The target is an ADP-ribose pyrophosphatase from Bacillales, a member of the Nudix hydrolase family. The site lies where its C-terminal helical region meets a strand and the loop that follows, bringing together a largely hydrophobic surface, an arginine and backbone groups available for hydrogen bonding. All structures here were computed, and every gain, loss or tie in binding is an estimate rather than a measurement.

Target sequence: MKHLVKVLVLHNNEIVVIEQFRRSLNRRTIELPGGNLNPGEDVVSAAKRELREETGLVCGTLIGLGEYLNTNGTIKVNFFFTKDILEEREQQLDEDEDILVQRHSVAEAFQYVHTGKWEDVRLAMSLYIARSKRLL

Starting binder, a helical miniprotein of 70 residues: SEEGLLNLLKMVLKSKEERGAAAFLSLLLVDEIVKSNSKRVHKLAKKVVKKFEKEDTPEFKKAKKKIKAL

The two are predicted to dock like this:
């Protein structure tokens, strides 16, 4: 079973997302920062590490948004929210990673989801869950 | 908006995250779907319900009843 983390960040009143090329889709996507757990790593540690590596953002407190399985139960995803950003550092990308950080207002993020400019269901879910919890 | 709700329902229909997508519908979208007067929204919401008909959480069962009554 593959175990992923995804992090919705509100920093300086902006939603932080990543743009990357996905070979499986043969196109660039807009998604939440995140990735696989390392062996023996807990979900909170993985979320902080992936956020730091992909965006340079060092966060403190994470708030859980939920844990979900994909259709065939082969992938588990833990979702988090944070606005507790302690530092900004440079990305730590592998040589073959092409990850660009984007920042958008909360209003723009919802507009992009509503117009279909952003197509990732995990990103849309995270925005709606966070708003329902009054985190946005 | 009608367009926004249609796009969100399309995302849910395309999703391979069955539990997450069903939760998204049942907890976060169902009230907007029910309040909508759009035949297109209602038709697409019924397709989503059919796709996830095996989901039996209390939240989804409640959402399914509301959408089927449209």
């Amino acid at each position: 079973m593959k175990h992923l983390v995804k992090v919705l960040v509100l920093h300086n009143n902006e939603i932080v997302v990543i743009e990357q090329f996905r070979r499986s889709l043969n196109r660039r996507t807009i998604e939440l920062p995140g990735g696989n757990l390392n062996p023996g790593e807990d979900v909170v540690s993985a979320a902080k590490r992936e956020l730091r590596e992909e965006t340079g953002l060092v966060c403190g407190t994470l708030i859980g948004l939920g844990e979900y399985l994909n259709t065939n139960g082969t992938i588990k995803v833990n979702f988090f929210f944070t606005k507790d950003i302690l530092e900004e550092r440079e990305q730590q990308l592998d040589e073959d990673e092409d990850i660009l950080v984007q920042r958008h207002s909360v209003a723009e993020a919802f507009q992009y989801v509503h117009t279909g400019k952003w197509e990732d269901v995990r990103l849309a879910m995270s925005l709606y869950i966070a708003r329902s919890k009054r985190l946005l | 908006s009608e367009e926004g709700l249609l796009n969100l329902l399309k995302m849910v229909l395309k999703s391979k995250e069955e539990r997450g997508a069903a939760a998204f519908l049942s907890l976060l979208l169902v009230d907007e779907i029910v309040k909508s007067n759009s035949k297109r929204v209602h038709k697409l919401a019924k397709k989503v319900v059919k796709k996830f008909e095996k989901e039996d959480t209390p939240e989804f069962k409640k959402a399914k009843k509301k959408i089927k009554a449209l």

In the starting model, the binder's first helix lay against target H114, V121 and A124, its connecting loop approached T71 and R122, and its second helix covered Y68, M125 and Y128. Residues mentioned with numbers of 68 or above are the target's, and the rest are the binder's. Each trial was compared with the parent sequence, the best design up to that point.

In the first trial, E17Y seemed to leave predicted affinity intact. The loop glutamate had formed a salt bridge with target R122. Tyrosine gave that up but hydrogen-bonded to the Y68 backbone and lay against N70, V77 and R122, apparently an even exchange. The parent sequence was kept, as it was after every tie.

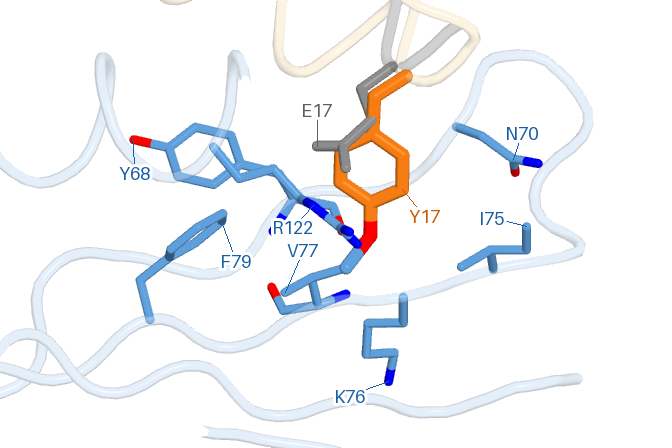
E17Y near target Y68, N70, V77 and R122, with the old side chain gray, the new one orange and target residues blue. The close-ups each come from a single predicted structure, whose polar contacts are dashed; some don't hold up in repeat predictions, and the text doesn't count them.

The predicted consequence of S15L+F24V was greatly weakened binding. Loop residue S15 had touched target V121, while F24 in the second helix had covered V121, A124, M125 and Y128. The variant could not be placed reliably, so neither new contacts nor individual blame could be assigned.

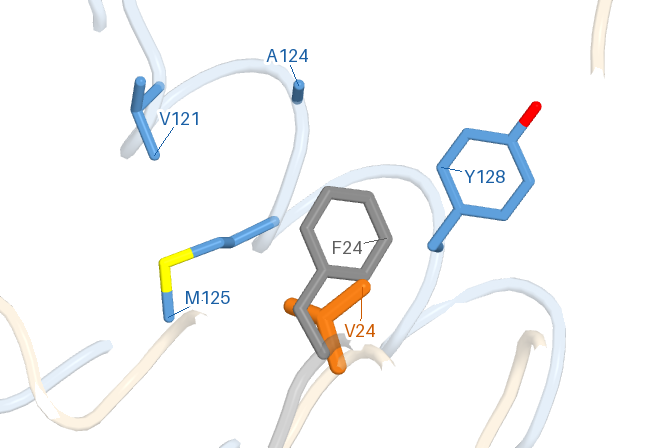
F24V with target V121, A124, M125 and Y128.

A21L weakened modelled binding to the target. This second-helix alanine had made no consistent contact, and the leucine variant's position on the target was uncertain. There may have been too little room for the larger side chain.

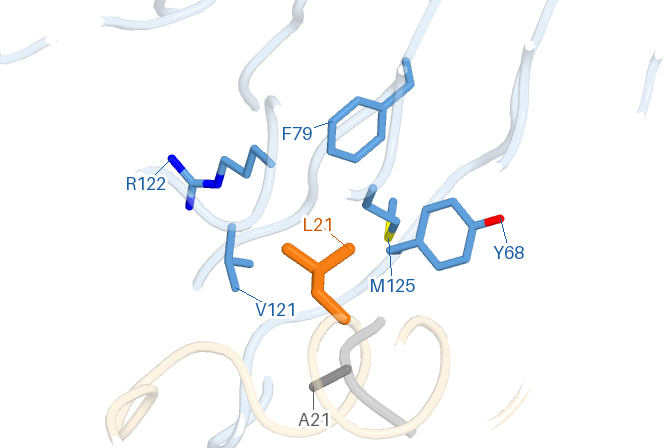
A21L with target Y68, F79, R122 and M125.

The computed interface after E18D+K65A was more stable. Loop residue E18 had contacted target T71, whereas the shorter aspartate lay against V121 and R122 and took over the R122 salt bridge from E17. Binder A21 now reached M125, and F24 added Y68 and I129, although S15 left V121. Position 65, in the fourth helix, had no lasting contact either way, making D18 the likelier cause, but the two were never separated. This became the parent sequence.

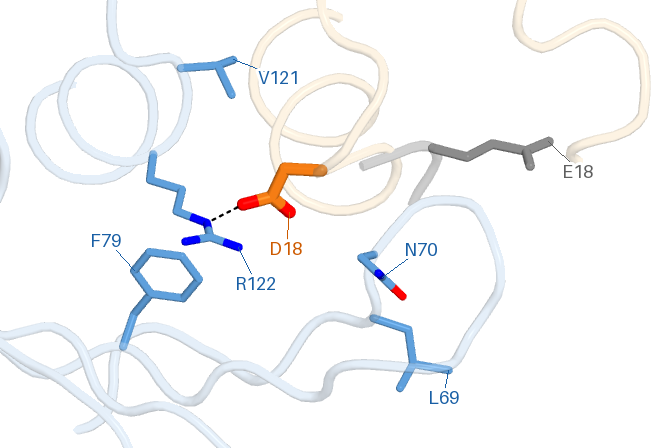
E18D near target V121 and R122, with the old binder laid onto the new pose.

With L28I, predicted binding deteriorated. Both second-helix side chains met target Y128 and I129, but binder L8 lost V113 and A21 lost M125, despite new contacts from M11 and R19. Branching close to the backbone may have altered how the helix sat.

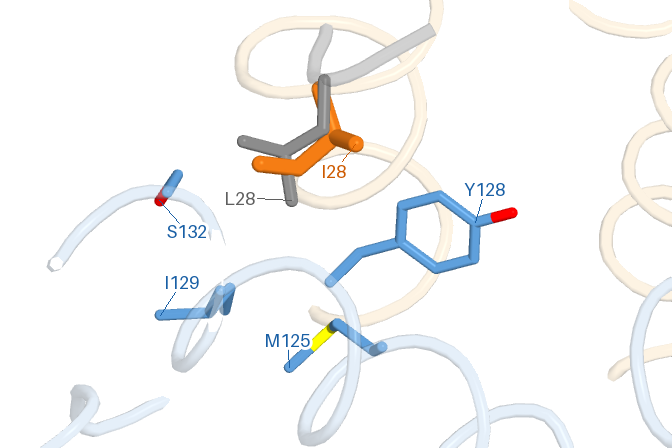
L28I with target Y128 and I129.

As for L28Y, modelled binding was essentially unaffected. Tyrosine kept target Y128 and I129 and extended to S132, while binder F24 lost I129. Bulk was evidently tolerated here, which suggests that isoleucine's problem was shape.

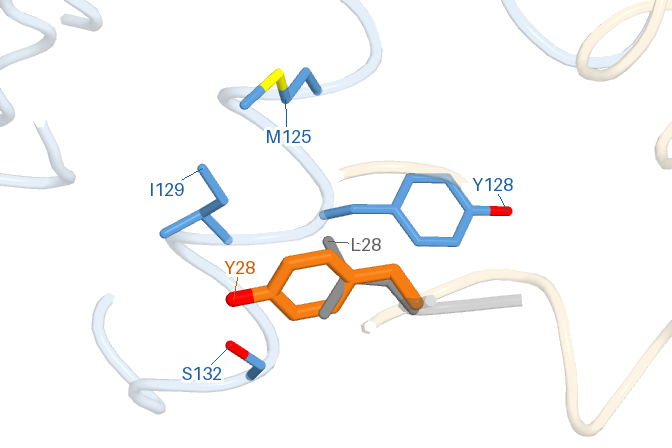
L28Y with target Y128, I129 and S132.

L8M+E17W appeared to leave computed affinity where it was. In the first helix, flexible methionine met the same target residues as leucine: V113, H114 and Y128. Tryptophan lost the main-chain hydrogen bond between E17 and T71 and only grazed N70 and T71, with no clear net cost for the pair.

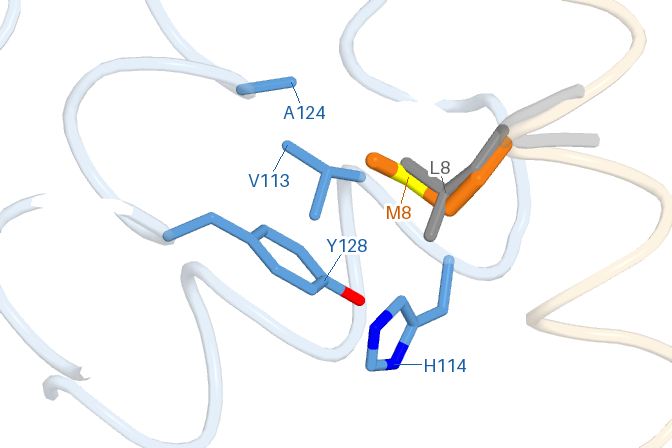
L8M with target V113, H114 and Y128.

L25I resulted in weaker predicted binding. In the second helix, leucine had rested on target A124, M125 and Y128, but isoleucine held none of them consistently. The R122 salt bridge also passed from D18 back to E17. This hydrophobic patch probably needed leucine's particular reach.

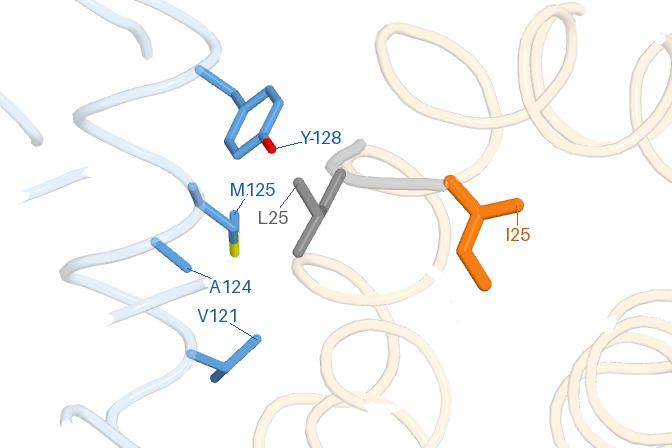
L25I with target A124, M125 and Y128.

A22V reduced the expected strength of binding. The second-helix alanine had just brushed target V121, and valine made no persistent contact. Again E17 replaced D18 at R122, suggesting that the added bulk had shifted the neighboring loop.

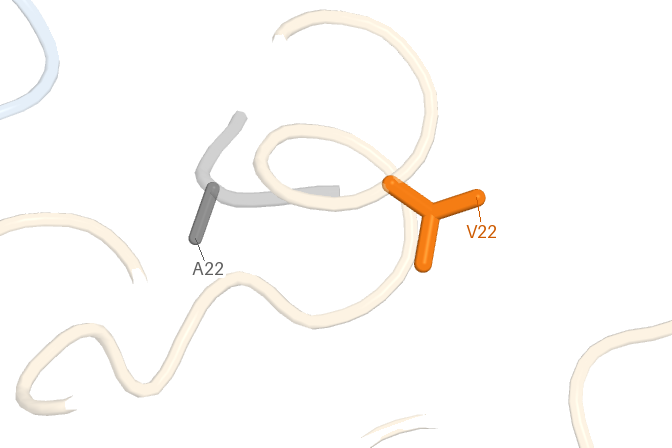
A22V, with the old binder laid onto the new pose and no target residue close enough to draw.

After E17G+E32F, the modelled interface was far less stable. Glycine lost the main-chain bond to target T71 and only skimmed N70 and R122, while phenylalanine, in the second helix, lost the faint contact E32 had with Y128. A looser loop is one possible cause, but the substitutions were not tested apart.

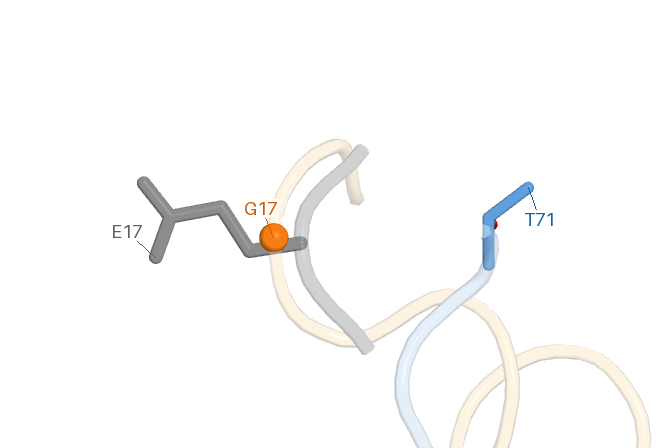
E17G with target T71.

For E32K, computed binding declined relative to the parent sequence. Lysine, like glutamate, was only marginally in touch with target Y128, and binder S15 gained V121 while F24 lost I129. These small shifts explain little, though the charge reversal may have been unwelcome near target R131.

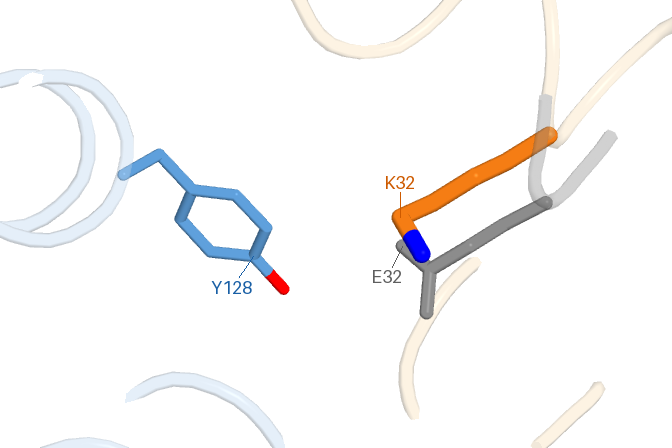
E32K with target Y128.

In the case of L8I+E17D, predicted binding suffered. Isoleucine retained target V113, H114 and Y128, and aspartate kept the main-chain bond to T71 and added another. Farther off, binder A21 lost M125 and F24 lost Y68, while M11 and R19 gained contacts. Either substitution could have caused the resettling.

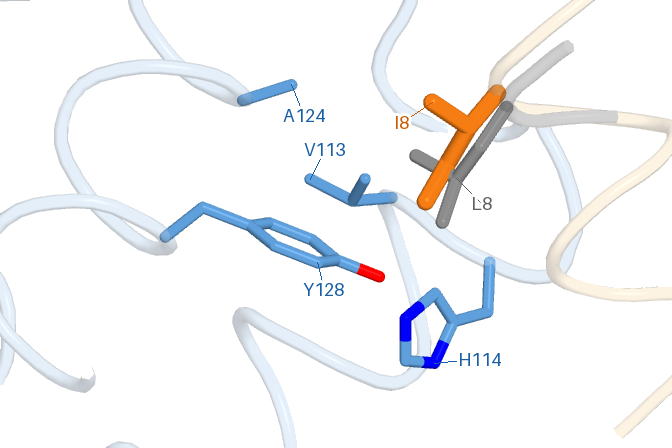
L8I with target V113, H114 and Y128.

R19Y seemed to enhance predicted affinity greatly. At the start of the second helix, arginine had simply rested against target T71. Tyrosine kept that contact and added a hydrogen bond to T71 involving the backbone. The ring may have helped seat this turn, and removing a positive charge near target R122 may also have contributed. The variant became the parent sequence.

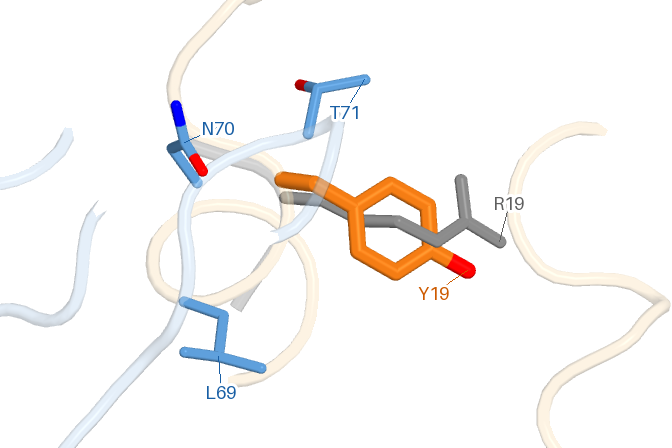
R19Y with target L69, N70 and T71.

The modelled consequence of E17D alone was much weaker binding. In this parent, E17 hydrogen-bonded to target T71 through its backbone, but aspartate merely grazed I75. Binder K16 and Y19 also lost their bonds to T71, and G20 its main-chain bond to L69. Since D17 had kept hold of T71 in the earlier background, the disruption probably depended on the surrounding sequence.

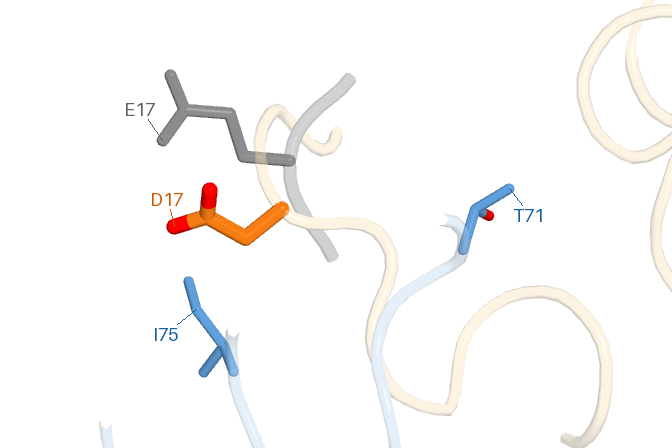
E17D with target T71 and I75.

E17D+A21V sharply weakened computed binding. Aspartate again let go of target T71, as did K16. Valine kept alanine's contacts with R122 and M125 and added F79, while D18 lost V121. E17D alone had already caused a large loss, so all that can be said of valine is that it did not rescue it.

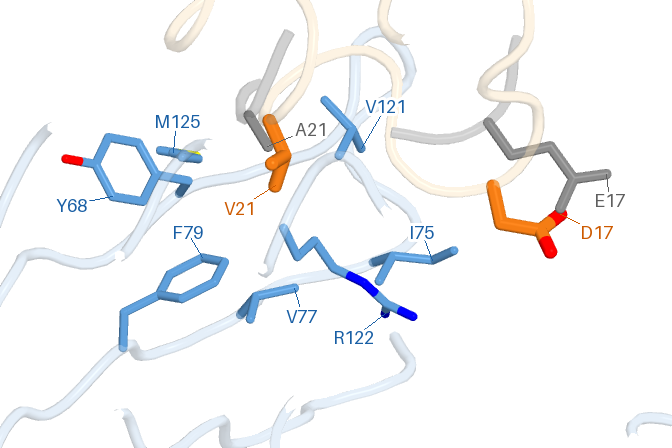
A21V and E17D with target I75, F79, R122 and M125.

The predicted interface after F24Q was more stable. Phenylalanine had touched target Y68, M125 and I129, and glutamine kept Y68 and M125 with no new hydrogen bond. The contacts do not explain the gain, though a slimmer, flexible side chain may have let the helix settle more easily. This was carried forward as the parent sequence.

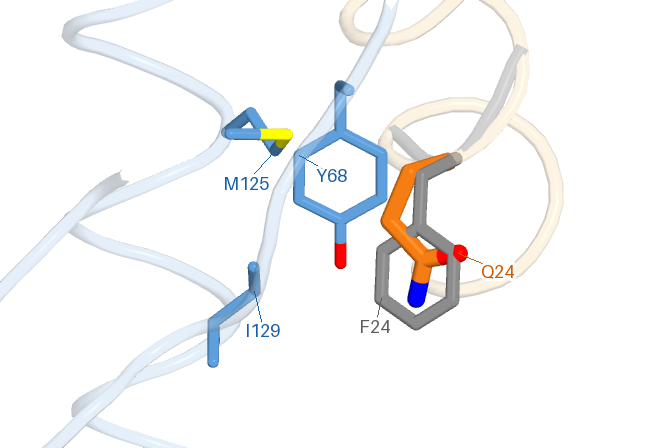
F24Q with target Y68, M125 and I129.

With A22F, modelled binding deteriorated severely. The ring made fuller contact with target V121 than alanine had, but K16 and E17 lost their hydrogen bonds to T71, while E17 turned to R122 and D18 to T71. As with valine, extra bulk here seemed to displace the loop.

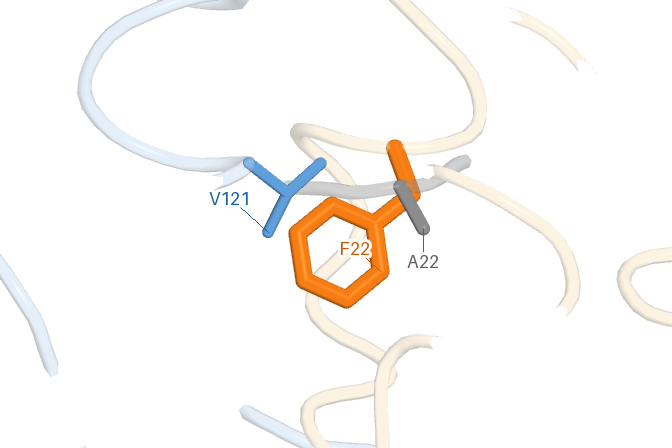
A22F with target V121.

Turning to K16A, predicted binding was practically unaffected. Alanine preserved this loop residue's backbone hydrogen bond to target T71, so the lysine side chain appeared dispensable.

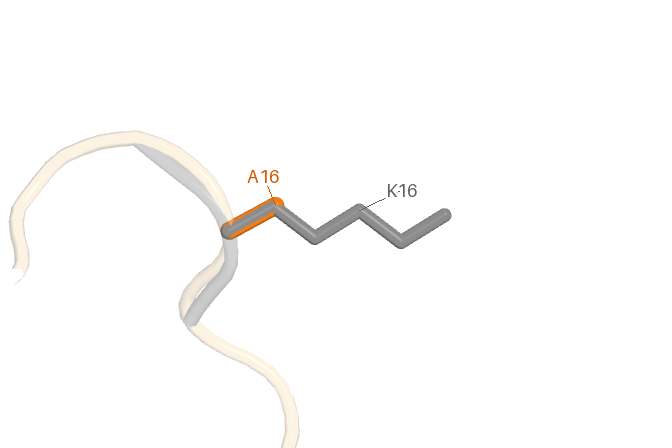
K16A, with no target residue close enough to draw.

L8F+E32D seemed to diminish computed affinity drastically. Phenylalanine kept target Y128 but exchanged V113 and H114 for A124, and the shorter aspartate lost the salt bridge that E32 made with R131 in this parent. The bonds from K16 and E17 to T71 also disappeared. An oversized ring, a shortened acid or both could have been responsible.

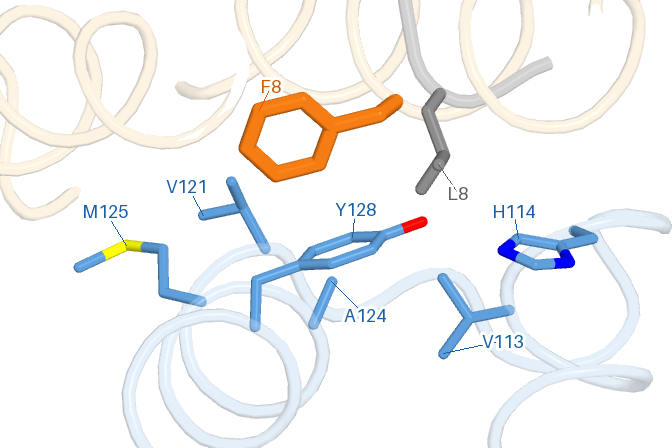
L8F with target V113, H114, A124 and Y128.

The best design overall was E18D+R19Y+F24Q+K65A, with a confidently modelled interface and far better predicted binding than the start.

Final sequence: SEEGLLNLLKMVLKSKEDYGAAAQLSLLLVDEIVKSNSKRVHKLAKKVVKKFEKEDTPEFKKAKAKIKAL

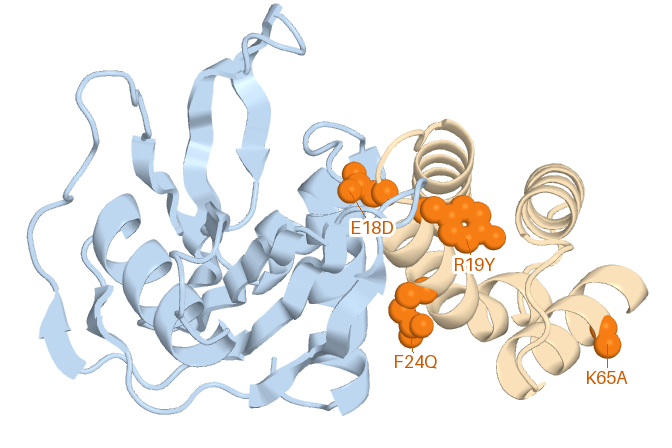
The final complex, with the target pale blue, the binder pale orange and the side chains that differ from the start as orange spheres.

The predictions favor a binder that covers the target's hydrophobic helical surface while anchoring its backbone at L69 and T71. In the first helix, N7 hydrogen-bonds to the H114 backbone, leucine or perhaps methionine at position 8 meets V113, H114 and Y128, and M11 covers V121 and A124. In the second, leucines 25, 28 and 29 gather around Y128, with tyrosine tolerated at 28, and glutamine is preferred to phenylalanine at 24, against Y68 and M125. Residues 16, 17, 19 and 20 supply the backbone hydrogen bonds, best supported by glutamate at 17 and tyrosine at 19. Aspartate at 18 pairs with target R122, and glutamate at 32 with R131.

The models argue against enlarging the alanines at 21 and 22, placing isoleucine at 25 or 28, reversing the charge at 32, or shortening E17 once Y19 is present. Added side-chain contact did not make up for pulling the binder's loop away from target T71.